# A nanobody against a LysR-type helix-turn-helix domain

The target was a protein from Pseudomonadota containing a LysR-type helix-turn-helix domain, a fold commonly used to recognize DNA. The site centered on one helical face, where a tryptophan and a methionine lay among charged side chains, flanked by strands and loops.

Target sequence: MKPPKLRLKLTFDSGLTVGPGKADLLQGIAAEGSISAAGRRMKMSYKRAWMLVEEMNAVFEAPLVESSRGGASGGGARLTATGEAVLAHYRRLEAITLEQGASEIAGITQLLKPQAD

Starting nanobody: QVQLQESGGGLVQAGDSLRLSCAASGRTSSIIATGWFRQAPGKEREFVAGINKKNGITHYADFVKGRFTISRDNVKNTVYLQMNSLKPEDTAVYYCAALVRIETDGGRETALYWGQGTQVTVSS

Predicted structure:
Amino acid sequence: MKPPKLRLKLTFDSGLTVGPGKADLLQGIAAEGSISAAGRRMKMSYKRAWMLVEEMNAVFEAPLVESSRGGASGGGARLTATGEAVLAHYRRLEAITLEQGASEIAGITQLLKPQAD
Amino acid sequence: QVQLQESGGGLVQAGDSLRLSCAASGRTSSIIATGWFRQAPGKEREFVAGINKKNGITHYADFVKGRFTISRDNVKNTVYLQMNSLKPEDTAVYYCAALVRIETDGGRETALYWGQGTQVTVSS
Repeated sequence: MKPPKLRLKLTFDSGLTVGPGKADLLQGIAAEGSISAAGRRMKMSYKRAWMLVEEMNAVFEAPLVESSRGGASGGGARLTATGEAVLAHYRRLEAITLEQGASEIAGITQLLKPQAD
Repeated sequence: QVQLQESGGGLVQAGDSLRLSCAASGRTSSIIATGWFRQAPGKEREFVAGINKKNGITHYADFVKGRFTISRDNVKNTVYLQMNSLKPEDTAVYYCAALVRIETDGGRETALYWGQGTQVTVSS
């Protein structure tokens, strides 16, 4: 039996949200070294990926994503130290919730309609 | 509500330069970032360059290869695209877009507001 997917979203009083979409995008940028490649990995347009990056960079004290060095090539991006930290905290929160909440997830699962044979 | 007015387009020769301007009016304090996109006939609109209003960080599409520079004047609420070494394949309608924070029942959301576009034509 597969466990249910956890889709955690932090919503702050300011209206800022941090959820799996933004976390996945940060991870993709770290892995791929560009916003456009991270977007393609998620089947997300470059426009939408850029919008999410700019939203995140507007709300934290320090930017999460910066241009890669080399200017002339364009397109390159990497996480800042702040971006790495946000991603790491979010992933740890996911892990804690799945590990510490396993019995609650099982409890909900047991209340589902039985599957037909 | 944000309104955007592009200017600076025109017909030029390959190798020439142009400077596009995007002047924002209305609720400009809601603007998070401003970008330039372009659309050639029969093609999808594509990202060219963007600049964050708060921190000034820029991002460029791969095809720019250092030929274009995005910049801002936050006092005038204007964003510029300096386009150097223009090529015939740069021929397109260039659109300014503002990423704007809006308030909703569920908190803050973002929306993209578009200008009307300015034609850039580069002849060989």

Numbering is sequential along each chain and follows no antibody scheme. All structures and binding outcomes here were predicted by computation, and none was measured.

Initially, nanobody Ala33, Phe37, Phe47, Leu99 and Leu112 covered the target helix around Tyr46, Lys47, Trp50 and Met51. CDR2 met the target's Pro63, Glu66 and Ser67, and CDR3 reached its Ser14. Each design mutated the best nanobody so far, called the template, and was compared with it.

## Isoleucine at 99, tyrosine at 107, alanine at 110

CDR3 received isoleucine in place of Leu99, tyrosine in place of Gly107 and alanine in place of Thr110. The old residues respectively leaned on target Met51, grazed Gly15 and rested against Glu55. The design was predicted to bind worse.

Ile99 reached target Trp50, Met51 and Glu54, but Tyr107 found no lasting partner and Ala110 merely brushed Met51. Nanobody Ala33 lost Trp50, which may have outweighed new CDR2 hydrogen bonds.

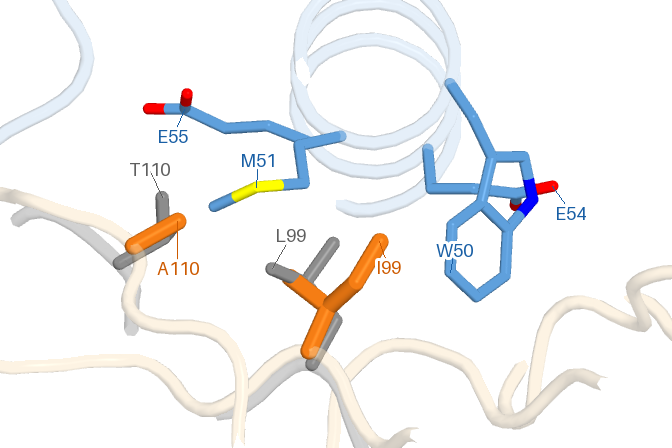
Isoleucine in place of Leu99 and alanine in place of Thr110 near target Trp50, Met51, Glu54 and Glu55, with old side chains gray, new ones orange and target residues blue. In every panel, a dashed line is a polar contact in that particular model; the discussion ignores those that don't recur across predictions.

## Leucine at 108

Leucine went in place of Arg108, which lay against target Ser14. The result was inferior by the score.

Leu108 settled on target Gly15, and nanobody Asp62 gained a salt bridge to target Arg40. A purely nonpolar side chain may have suited this polar loop edge poorly.

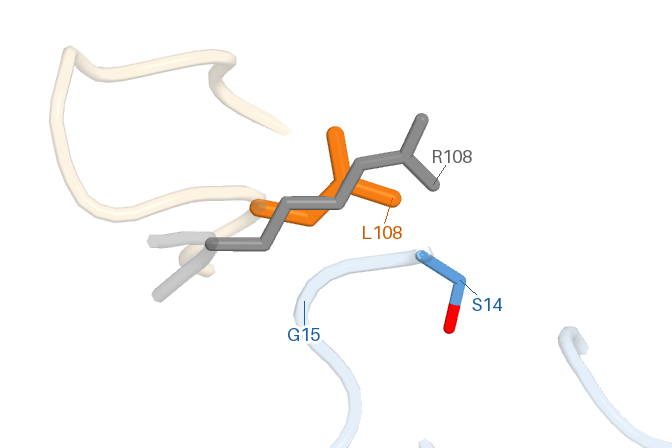
Leucine in place of Arg108 beside target Ser14 and Gly15.

## Valine at 55

CDR2 took valine in place of Asn55, which only skimmed target Asn57 and Pro63. This mutation was computed to be favorable, and the design became the template.

Val55 made little contact itself, but nanobody Asn52 gained a hydrogen bond to the backbone of target Glu54. Any benefit was probably indirect, through the loop's position.

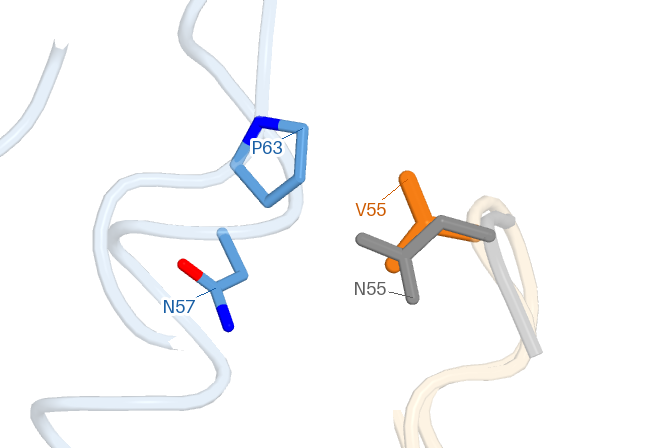
Valine in place of Asn55 near target Asn57 and Pro63.

## Aspartate at 33

In CDR1, aspartate was put in place of Ala33, whose methyl group nestled against target Trp50 and Glu54. Predicted binding was far worse.

No reliable complex emerged. Aspartate probably crowded a tight space while bringing negative charge close to the target's glutamate.

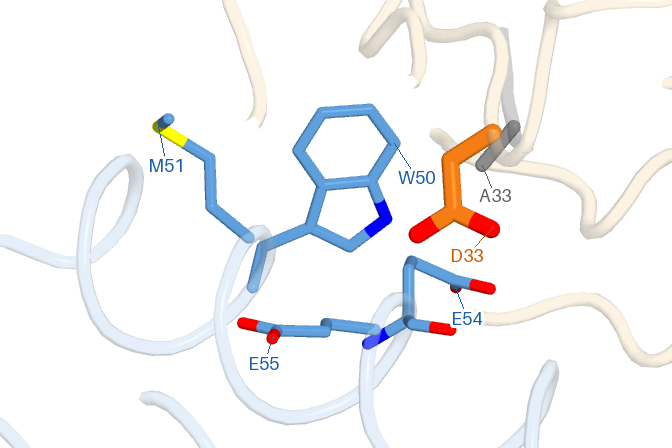
Aspartate in place of Ala33, overlaid on the template's pose, with target Trp50, Met51, Glu54 and Glu55.

## Tyrosine at 52, serine at 58 and 97

This design had tyrosine in place of Asn52, serine in place of Thr58 and serine in place of Ala97. Asn52 had hydrogen-bonded to target Glu54 and Thr58, through its backbone, to Ser67; Ala97 had no regular partner. The combination was computed to be strongly unfavorable.

Its placement was uncertain. Tyrosine's bulk was a plausible cause, though untested alone.

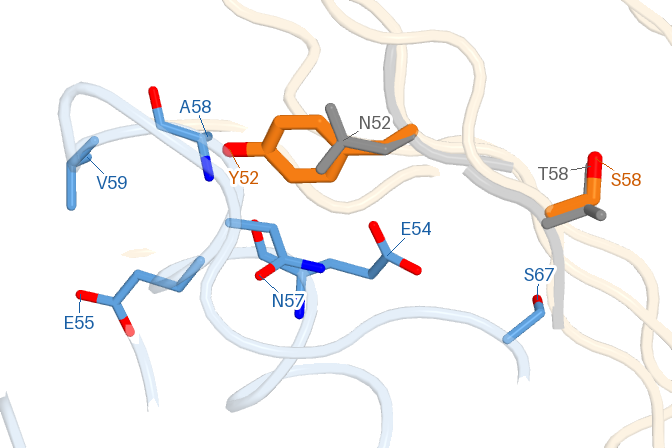
Tyrosine in place of Asn52 and serine in place of Thr58, overlaid on the template's pose, near target Glu54, Asn57 and Ser67.

## Valine at 50, methionine at 101, glutamate at 112

Valine in place of Gly50 accompanied methionine in place of Arg101 and glutamate in place of Leu112. The glycine had grazed target Trp50, the arginine had no persistent contact, and the leucine had covered target Lys47 and Met51. The design proved far inferior by the score.

It could not be placed with confidence. Valine may have crowded the tryptophan, or glutamate spoiled a nonpolar contact.

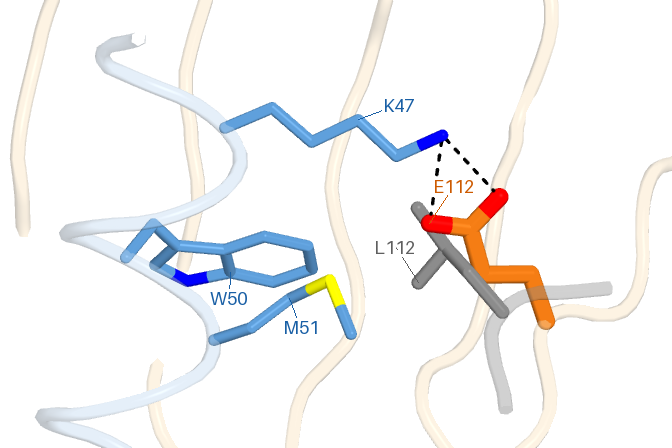
Glutamate in place of Leu112 with target Lys47, Trp50 and Met51.

## Valine at 33

Next came valine in place of Ala33, again at the contact with target Trp50 and Glu54. It was predicted to bind much worse.

No dependable binding mode remained. Since valine is uncharged, this result and the aspartate together suggested a limit on size.

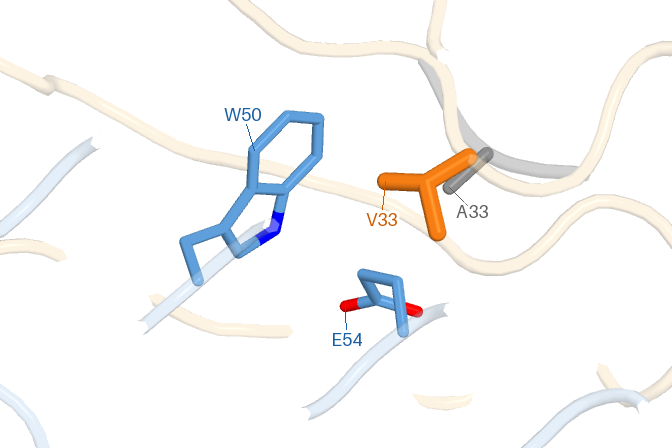
Valine in place of Ala33, overlaid on the template's pose, against target Trp50 and Glu54.

## Leucine at 100, lysine at 107, serine at 108

CDR3 received leucine in place of Val100, lysine in place of Gly107 and serine in place of Arg108. Only the arginine had a steady contact, by then with target Gly15. Predicted binding improved, making this the template.

Ser108 hydrogen-bonded to the backbone of target Ser14, which Lys107 brushed, while Leu100 stayed clear. Nanobody Arg101 now lay against target Val59, although Asn52 lost its bond to the Glu54 backbone. Small, polar serine may have let the loops approach closely, but its contribution was not isolated.

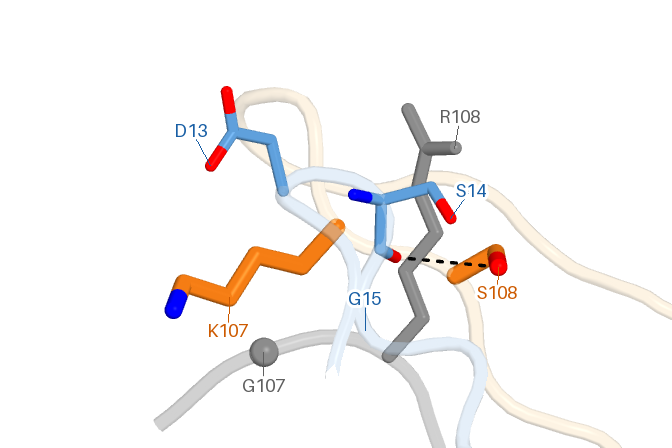
Serine in place of Arg108 and lysine in place of Gly107 beside target Asp13, Ser14 and Gly15.

## Valine at 33, serine at 34, arginine at 52, asparagine at 101

Valine in place of Ala33 was combined with serine in place of Thr34, arginine in place of Asn52 and asparagine in place of Arg101. Ala33, and marginally Thr34, had touched target Trp50; Ala33 and Asn52 had engaged Glu54. Arg101 had a salt bridge to target Glu55 and contact with Val59. The set was computed to be highly unfavorable.

No trustworthy complex formed. Val33 had done the same alone and may have sufficed here.

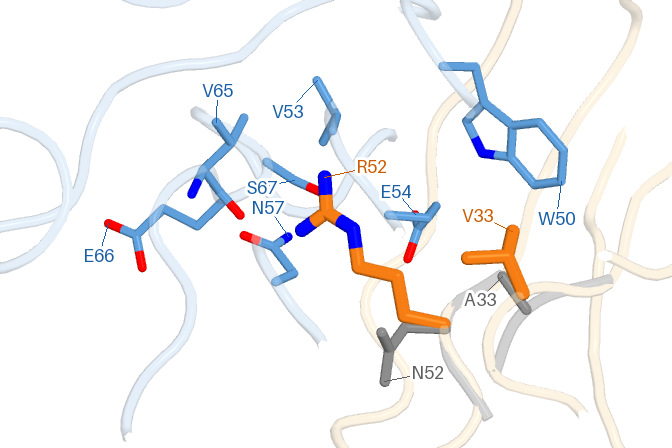
Arginine in place of Asn52 and valine in place of Ala33, overlaid on the template's pose, near target Trp50, Glu54 and Asn57.

## Alanine at 35, proline at 99, lysine at 101

The mutations were alanine in place of Gly35, proline in place of Leu99 and lysine in place of Arg101. The glycine had skimmed target Trp50, the leucine had met Met51 and Glu54, and the arginine had held Glu55 and Val59. By the score, the design was greatly inferior.

Ala35 and Pro99 both pressed on target Trp50, while nanobody Phe37 lost it, suggesting displacement. Lys101 only brushed target Ser14, so keeping the charge did not keep the salt bridge.

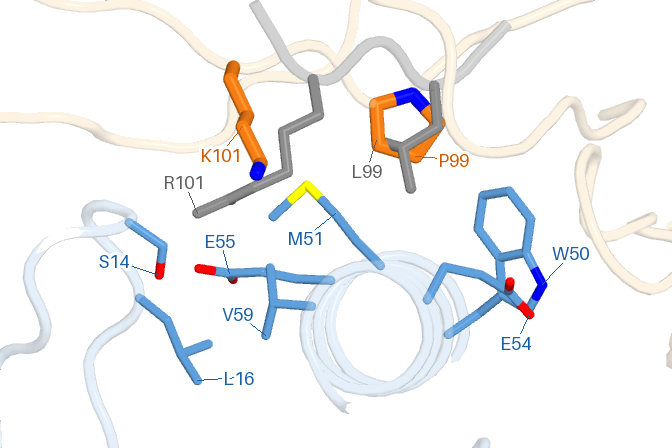
Proline in place of Leu99 and lysine in place of Arg101 with target Ser14, Trp50, Met51, Glu55 and Val59.

## Tyrosine at 34, serine at 52, asparagine at 55, glutamate at 105

This design carried tyrosine in place of Thr34, serine in place of Asn52, asparagine in place of Val55 and glutamate in place of Asp105. Thr34 had grazed target Trp50, Asn52 had hydrogen-bonded to Glu54, and Val55 had brushed Pro63; Asp105 had no stable partner. It was predicted to bind better and became the template.

None of the new residues made more than glancing contact. Nanobody Glu103 reached target Ser14, and Ser108 moved its hydrogen bonding to the Gly15 backbone. These shifts did not clearly explain the gain, but the Asn52 bond appeared dispensable.

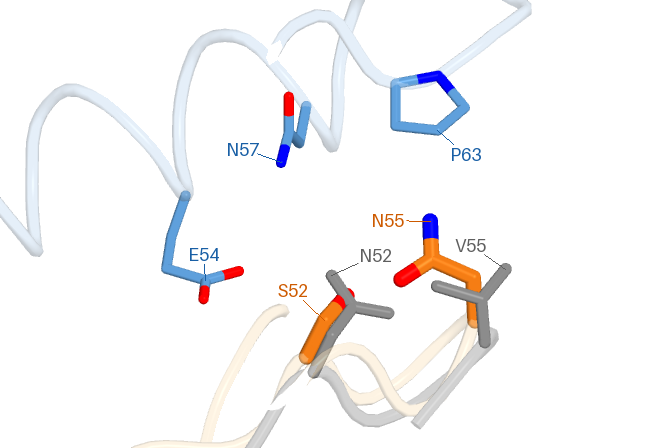
Serine in place of Asn52 and asparagine in place of Val55 near target Glu54, Asn57 and Pro63.

## Valine at 57, tryptophan at 99, tyrosine at 101, glutamine at 108

Valine in place of Ile57 joined tryptophan in place of Leu99, tyrosine in place of Arg101 and glutamine in place of Ser108. Ile57 had rested on target Pro63 and Glu66, and Leu99 on Met51 and Glu54. Arg101 and Ser108 had bonded to the target backbone at Ser14 and Gly15, respectively. Predicted binding fell sharply.

The model offered no convincing arrangement. Several established contacts had been altered at once, obscuring the cause.

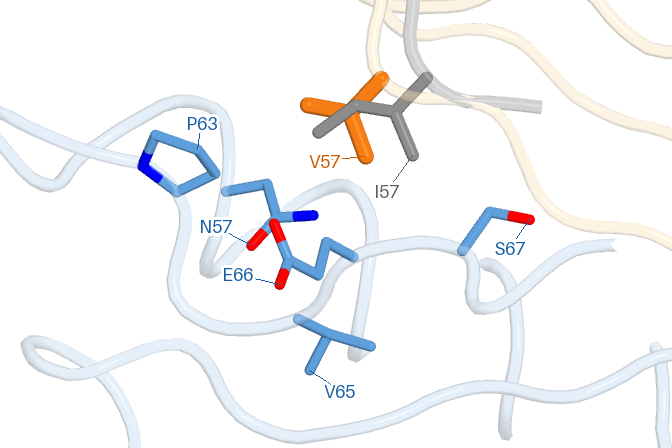
Valine in place of Ile57 near target Pro63, Val65 and Glu66.

## Lysine at 34, phenylalanine at 106, proline at 112

Here lysine stood in place of Tyr34, phenylalanine in place of Gly106 and proline in place of Leu112. Tyr34 had skimmed target Trp50 and Gly106 the region around Asp13, while Leu112 had spanned Lys47, Trp50 and Met51. The mutations were computed to be very unfavorable.

Lys34 remained marginal, Phe106 found no steady partner, and Pro112 kept only target Met51. Nanobody Ala33 also lost Trp50, so poorer coverage of the helix was a likely cause.

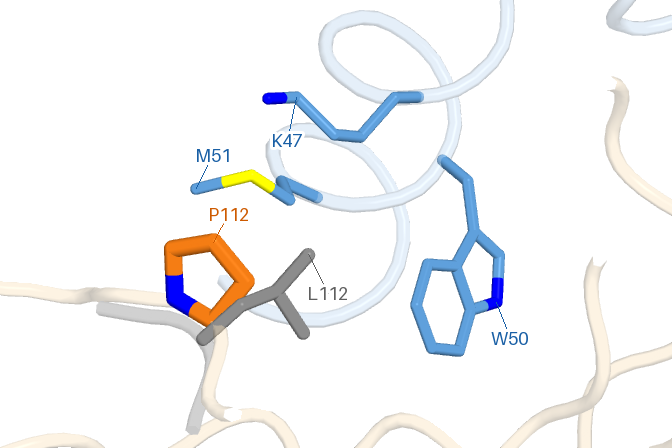
Proline in place of Leu112 against target Lys47, Trp50 and Met51.

## Valine at 32 and 112, phenylalanine at 35, glycine at 52

This design used valine in place of Ile32, phenylalanine in place of Gly35, glycine in place of Ser52 and valine in place of Leu112. Ile32 had leaned on target Ala58, and Leu112 on Lys47, Trp50 and Met51; Gly35 and Ser52 had grazed Trp50 and Glu54, respectively. It was far inferior by the score.

No credible complex was found. Phenylalanine may have obstructed the target's tryptophan, while the valines offered less reach.

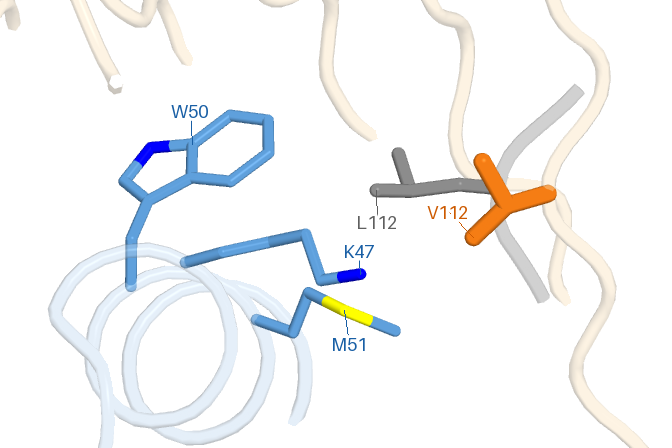
Valine in place of Leu112, overlaid on the template's pose, with target Lys47, Trp50 and Met51.

## Arginine at 52

The sole mutation was arginine in place of Ser52, which lightly touched target Glu54. The design was predicted to bind far worse.

Arg52 formed a salt bridge with target Glu54, lay against Asn57 and hydrogen-bonded to the Val65 backbone. However, nanobody Ile57 lost target Pro63 and Glu66, and nanobody Tyr60 lost its bond to Tyr46. The long side chain apparently gained its contacts by displacing others.

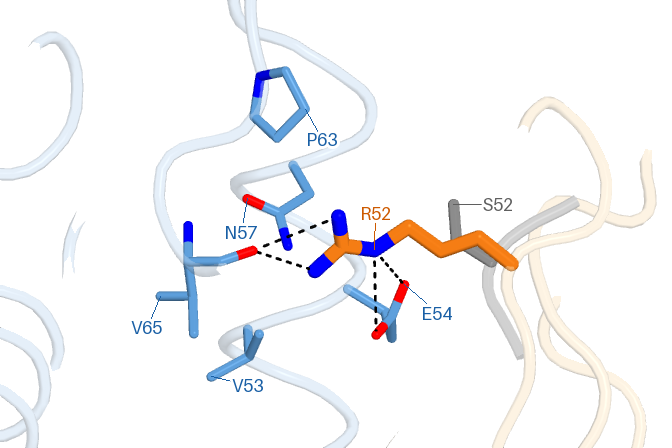
Arginine in place of Ser52 among target Glu54, Asn57, Pro63 and Val65.

## What the predictions favored

The best design was the last template, with a confidently modelled interface and predicted binding far better than the start's. It carried Tyr34, Ser52, Leu100, Glu105, Lys107 and Ser108, with position 55 back to asparagine.

Final nanobody: QVQLQESGGGLVQAGDSLRLSCAASGRTSSIIAYGWFRQAPGKEREFVAGISKKNGITHYADFVKGRFTISRDNVKNTVYLQMNSLKPEDTAVYYCAALLRIETEGKSETALYWGQGTQVTVSS

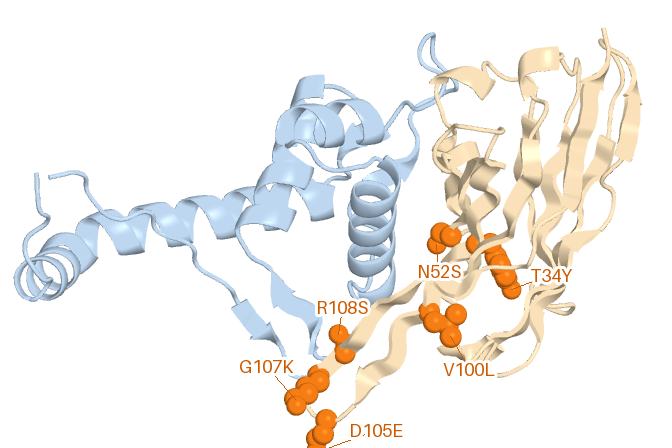
The final complex, with the target pale blue, the nanobody pale orange and side chains differing from the start as orange spheres.

The predictions favored close, largely nonpolar coverage of target Tyr46, Lys47, Trp50 and Met51. Nanobody Phe37, Phe47 and Trp114 supplied aromatic surfaces, Leu99 and Leu112 aliphatic ones, and Ala33 a methyl group where larger residues fared badly. Glycines 35 and 50 probably left room for Trp50, although they and the leucines were changed only alongside other positions.

At the edges, the best model kept nanobody Ile32 on target Ala58 and Ile57 on Pro63 and Glu66, with backbone hydrogen bonds from Thr58 and Tyr60. It met the target backbone at Ser14 and Gly15 with polar groups from Arg101 and a small Ser108.

The predictions argued against enlarging position 33, putting leucine at 108, or introducing bulk at 52, where even a salt bridge did not compensate for lost contacts nearby.